A tyrosine flanked by leucine and glycine stands out at this site on a bacterial RES domain-containing protein, offering both a ring to pack against and a hydroxyl for hydrogen bonding.

The target: MRFWRICRRRFAAEAASGEGARLYGGRWNSRGVRVVYASASLALAAVETFVNLEPNLRPADLVSIEGEIPEALEIRRLEPKVLPKAWHETRDESLRRFGDDWIRGGQSVALLVPSAAIRGEWNVLLNPAHVDFSRVEFHDPASFEFDVRMFR

The starting 72-residue minibinder: MSKKKKKKLKKLVKKHIKKLKKDKFADKKEIKLLEKLLKSGFSNEAMREAQDMKMYGQDGETFSEILKVYRQ

Computed backbone of the complex, before any changes:
Amino acid sequence: MRFWRICRRRFAAEAASGEGARLYGGRWNSRGVRVVYASASLALAAVETFVNLEPNLRPADLVSIEGEIPEALEIRRLEPKVLPKAWHETRDESLRRFGDDWIRGGQSVALLVPSAAIRGEWNVLLNPAHVDFSRVEFHDPASFEFDVRMFR
Amino acid sequence: MSKKKKKKLKKLVKKHIKKLKKDKFADKKEIKLLEKLLKSGFSNEAMREAQDMKMYGQDGETFSEILKVYRQ
Repeated sequence: MRFWRICRRRFAAEAASGEGARLYGGRWNSRGVRVVYASASLALAAVETFVNLEPNLRPADLVSIEGEIPEALEIRRLEPKVLPKAWHETRDESLRRFGDDWIRGGQSVALLVPSAAIRGEWNVLLNPAHVDFSRVEFHDPASFEFDVRMFR
Repeated sequence: MSKKKKKKLKKLVKKHIKKLKKDKFADKKEIKLLEKLLKSGFSNEAMREAQDMKMYGQDGETFSEILKVYRQ
């Protein structure tokens, strides 16, 4: 399975570490828990990045990082029906609990979670502490730019 | 930036500083940046740093909330 992450070039060397998530927490993890966040498509990664950027603060050094999870490895999926009704509108503690429990359980290298930005699309969480994480491929960063028409 | 938005941002930033000072896992760098936002009056330089930390932190709650208000 392929996945994509967009980040600043200066953070690209740490893309597989989960350190940012560990330091500050995320939608699906508590502070102290390492998780790698990615998207199941480059287009979704772009939308996720775009909706979270302030246009007048937009960085000029974005990169995309493609990776691949070998087909032999288990990927679990968190179905939207088990989530609170308004989960995509607010940051609910239960979302962090789902991610933290999945990490602690160590049952899969990756977890598909629903996108809050695009209904029906999937983001990919990777567990850097999983026994098979070393088999996940992270390719070299490539320069990434939004189409200028997206900022009209 | 309007006086109303600036007042809302100050209140929100002070709330997060208070919360983080009680958290044993809180990063001092995060608290220092929040204090810089207040001292600078939400300068573009400080707000760029906040967005950088948000991106590095996978849209963590602190700076996501601040940037959401800033955008409005």

That tyrosine is target Y24; residues not marked as the target's belong to the binder. Every structure and effect on binding here comes from computation rather than experiment.

## Mutant 1

Problem: What do D27L in a loop, R48K in helix 3 and R71V in helix 4 do?

Solution: They are expected to hurt. No reliable pose emerges, but leucine cannot keep D27's hydrogen bond to target Y24, nor valine R71's salt bridge to target E54.

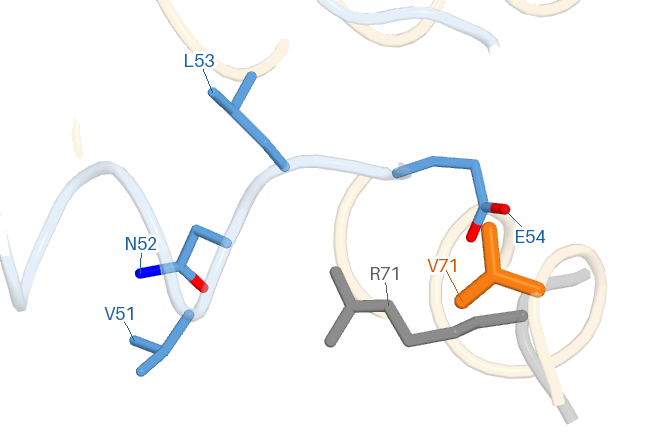
R71V overlaid on the earlier pose, with the old side chain gray, the new orange, and target V51 through E54 blue. Only one of the repeated predictions is pictured each time, with dashes for its possible hydrogen bonds; the description keeps to bonds found in a majority of the models.

## Mutant 2

Problem: How about D52S in helix 3, with loop replacements D27E and Q58I?

Solution: This mutant is predicted to bind far worse, and its placement is uncertain. Serine lacks the charge that pairs D52 with target R8 and R10, one possible cause.

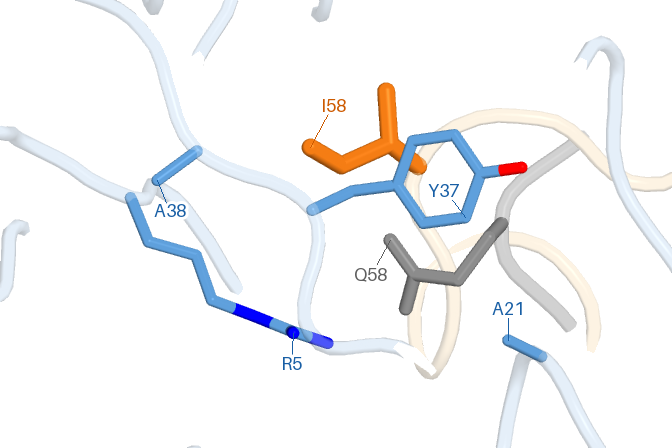
Q58I beside target A21 and Y37.

## Mutant 3

Problem: What follows from E30R in helix 2 plus R48M?

Solution: The pair is predicted to be harmful. M48 adds packing against target P59, but E30's salt bridge with target R31 gives way to neighboring positive charges, which probably repel.

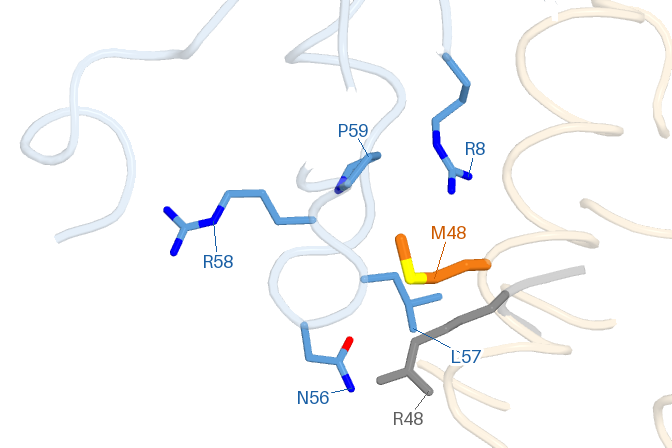
R48M near target L57 and P59.

## Mutant 4

Problem: How do M53E and Y56R in helix 3 fare with Q58M?

Solution: They are expected to help, and all carry forward. E53 adds a hydrogen bond to target Y24, although D27 loses its own. R56 gives up the old ring's packing on target Y24 but turns a hydrogen bond with target E14 into a salt bridge. M58 lies against target Y37 and E48. No replacement can claim the credit alone.

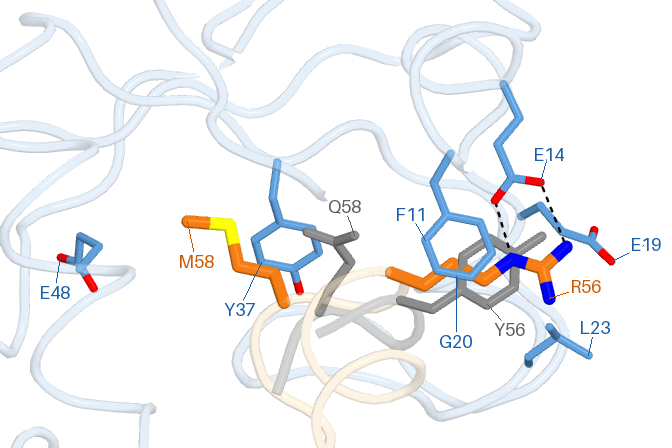
Y56R and Q58M among target F11, E14, Y37 and E48.

## Mutant 5

Problem: What if this new design takes the loop replacement F25H, plus E53I and R56P?

Solution: It is predicted to bind much worse. I53 cannot hydrogen-bond to target Y24, and P56 loses the salt bridge to target E14. Proline may also strain helix 3.

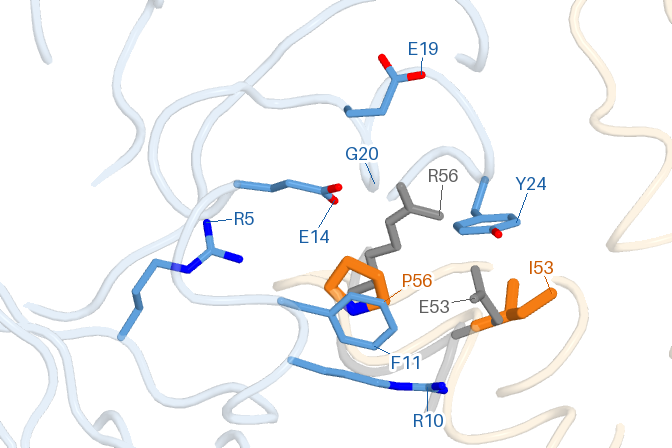
R56P and E53I near target F11, E14 and Y24.

## Mutant 6

Problem: What about N44V and E53W in helix 3, with G57Y in the following loop?

Solution: These are expected to hurt badly, leaving no dependable pose. E53 and G57 both lie near target Y24, so large rings may crowd it.

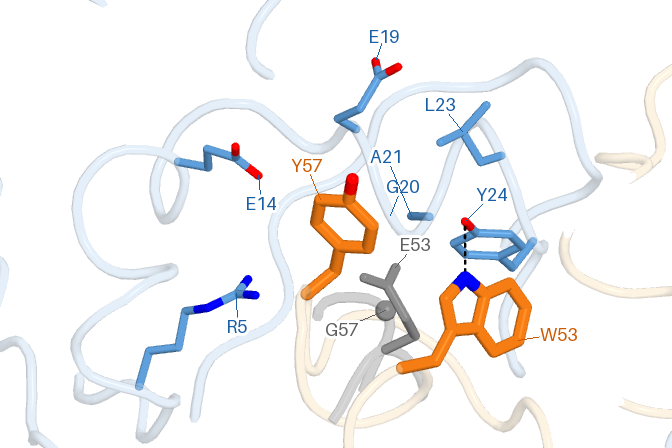
G57Y and E53W around target G20, A21 and Y24.

## Mutant 7

Problem: How does F25L do alongside N44R and K54R in helix 3?

Solution: The mutant is predicted to bind worse. R44 gains a hydrogen bond to the backbone of target N56, but R54 brings its positive charge close to target R91, perhaps outweighing that gain.

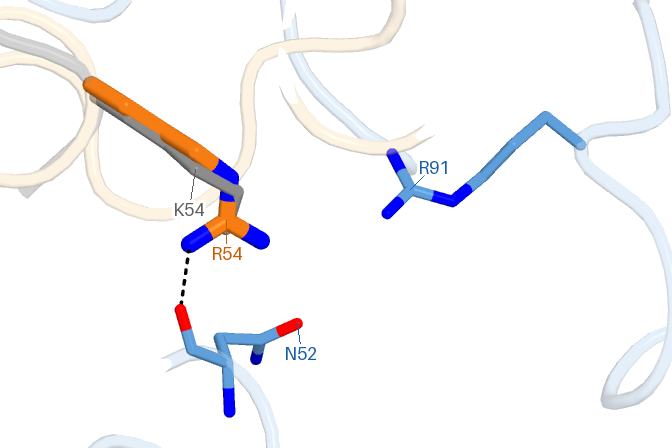
K54R beside target N52 and R91.

## Mutant 8

Problem: What happens when E30K joins Q51Y in helix 3?

Solution: The combination is predicted to be very harmful. Its geometry is unresolved, but lysine reverses the charge facing target R31, and tyrosine may disrupt Q51's hydrogen bonds to the target backbone.

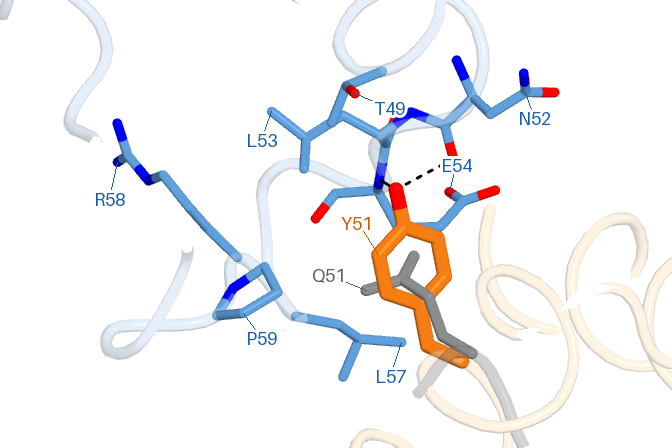
Q51Y near target L53, E54 and L57.

## Mutant 9

Problem: And Q51Y with E61D and R71G, both in helix 4?

Solution: This too is predicted to bind far worse. Y51 hydrogen-bonds to the target backbone at N52 instead of E54 and L57, while G71 forfeits arginine's backbone bonds and its salt bridge to target E54. D61's added salt bridge to target R91 apparently cannot compensate.

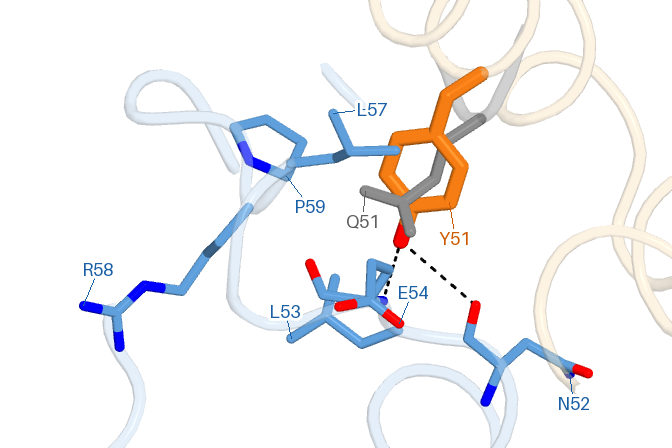
Q51Y among target N52, L53, L57 and P59.

## Mutant 10

Problem: Where do R48V, D52W and G57R lead?

Solution: They are expected to hurt. W52 packs broadly, including against target F11 and L62, but sacrifices the salt bridges to target R8 and R10. The binder also shifts, and E30 stops packing against target Y24.

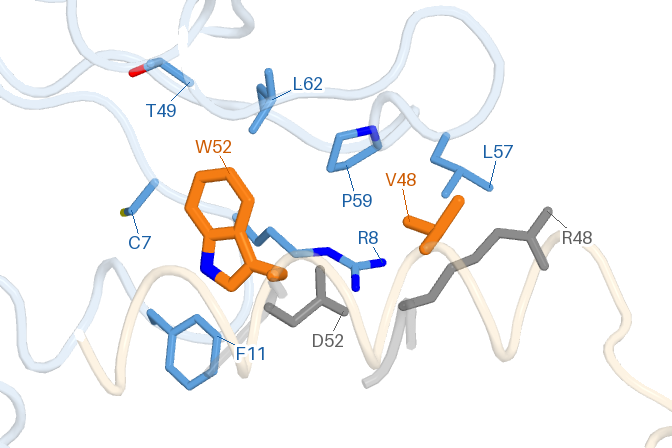
D52W and R48V near target R8, F11, L57 and P59.

## Mutant 11

Problem: What comes of the loop replacements F25N and G57A?

Solution: They are predicted to be helpful, and both join the best design so far. N25 still rests against target R31. Alanine's methyl group meets target G20, which glycine only grazed, possibly tightening the fit.

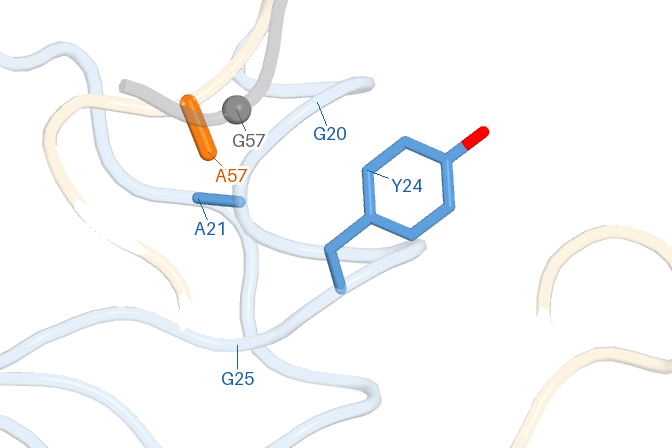
G57A beside target G20 and A21.

## Mutant 12

Problem: How do N44D, E53P and M58F affect that design?

Solution: It is predicted to bind much worse, with no trustworthy pose. Proline cannot supply E53's hydrogen bond to target Y24 and probably distorts helix 3.

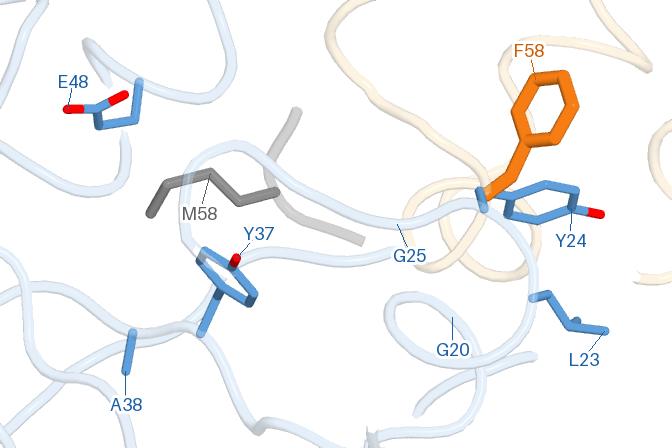
M58F overlaid on the earlier pose, near target Y37 and E48.

## Mutant 13

Problem: What about H16F in helix 1, K54N, and the loop replacements A57G and G60S?

Solution: This mutant is predicted to bind better and becomes the best design so far. S60 packs against target Y24, which glycine merely brushed, a plausible contribution. F16 makes no lasting target contact, and N54 hardly reaches target N52. Position 57 returns to glycine, so its methyl group appears dispensable here.

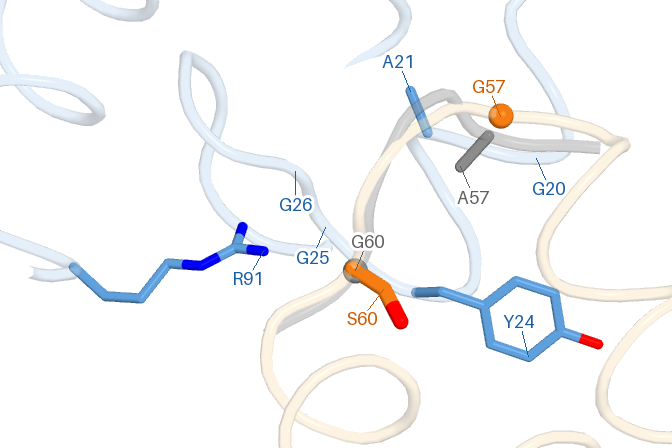
G60S and A57G around target G20, A21 and Y24.

## Mutant 14

Problem: What do M55Y in helix 3, S60W, E61W and R71Y bring?

Solution: They are expected to hurt greatly. The binder cannot be placed reliably, but these rings may be too bulky, and they remove the charges that pair with target R96 and E54.

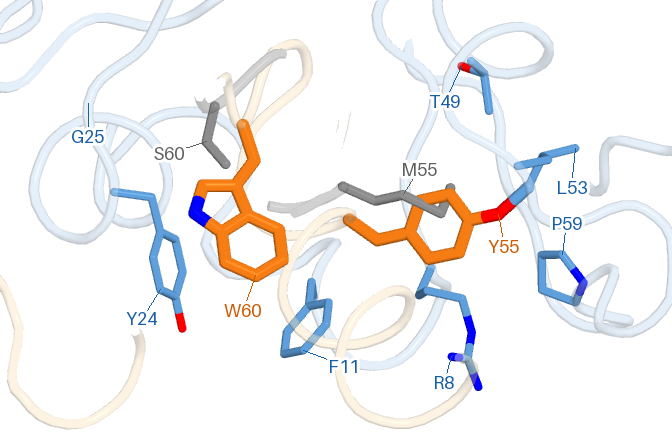
M55Y and S60W near target F11, Y24 and P59.

## Mutant 15

Problem: How do D52Q, N54T and R71Y fare?

Solution: The set is predicted to be very harmful. Q52 and Y71 still touch target R8 and E54, respectively, but make no salt bridges. Charge seems to matter beyond simple contact, even with T54 now reaching target Y24.

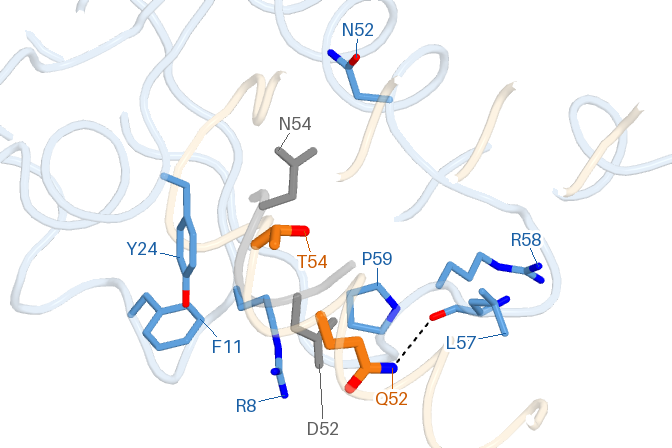
D52Q and N54T among target R8, Y24 and N52.

## Mutant 16

Problem: What results from A26L in a loop, E30A, and L67S in helix 4?

Solution: The mutant is predicted to bind far worse. A30 keeps touching target Y24 but loses the salt bridge to target R31, while little S67 gives up packing against target N52 and E54. Either loss could matter.

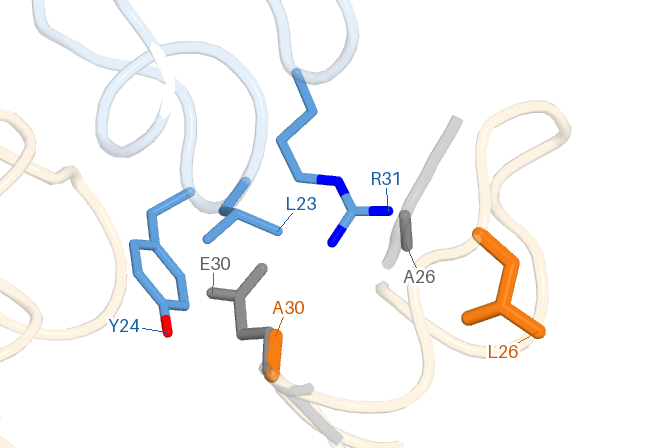
E30A and A26L beside target L23, Y24 and R31.

## Mutant 17

Problem: What if M47Y in helix 3 accompanies M58W and E61K?

Solution: Together they are expected to hurt. Y47 stays against target L57 and W58 extends to target A38 and N123. However, salt bridges from position 61 to target R96 and from R71 to target E54 disappear, which may cost more.

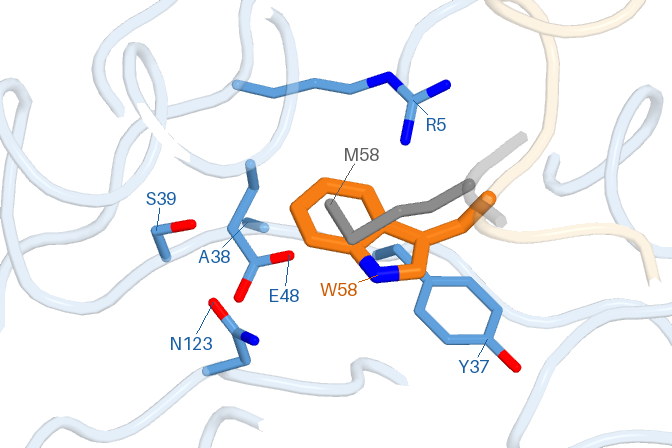
M58W among target Y37, A38, E48 and N123.

## Mutant 18

Problem: What is the effect of R56N with E61L?

Solution: They are predicted to be harmful. Packing against target F11 and R91 survives, pointing to the lost salt bridges with target E14 and R96 as the likely cause.

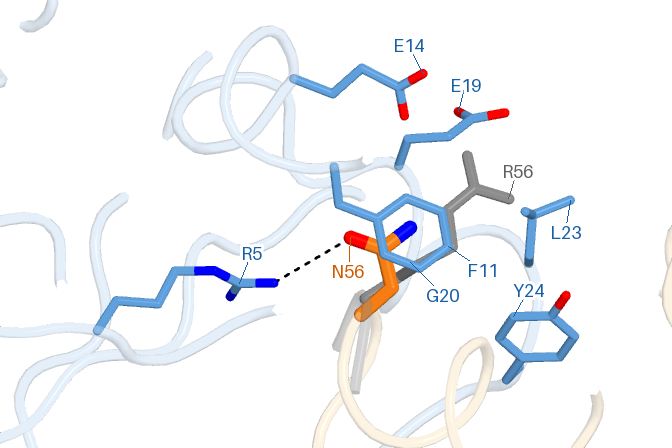
R56N near target R5, F11 and E14.

## What this target wants

The overall best is mutant 13, predicted to bind far better than the start. It carries H16F, F25N, M53E, K54N, Y56R, Q58M and G60S.

Its sequence: MSKKKKKKLKKLVKKFIKKLKKDKNADKKEIKLLEKLLKSGFSNEAMREAQDENMRGMDSETFSEILKVYRQ

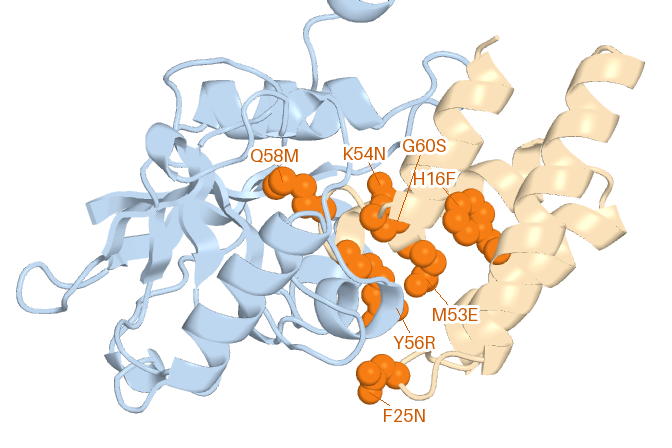
The final complex, with the target pale blue, the binder pale orange and side chains that differ from the start as orange spheres.

Because replacements come in groups, preferences at single positions are inferences. The predictions chiefly favor matched charges: acidic side chains at binder positions 30, 52 and 61 facing target R31, R8/R10 and R96, respectively, and arginines at 56 and 71 facing target E14 and E54.

Around target Y24, they favor a hydrogen-bonding glutamate at 53 and small residues at 57 and 60. Elsewhere they favor glutamine at 51 to bond with the target backbone, and methionine at 58 and leucine at 67 for packing. They disfavor proline in helix 3, positive charges close to target arginines, and large rings that gain contact at the expense of a salt bridge.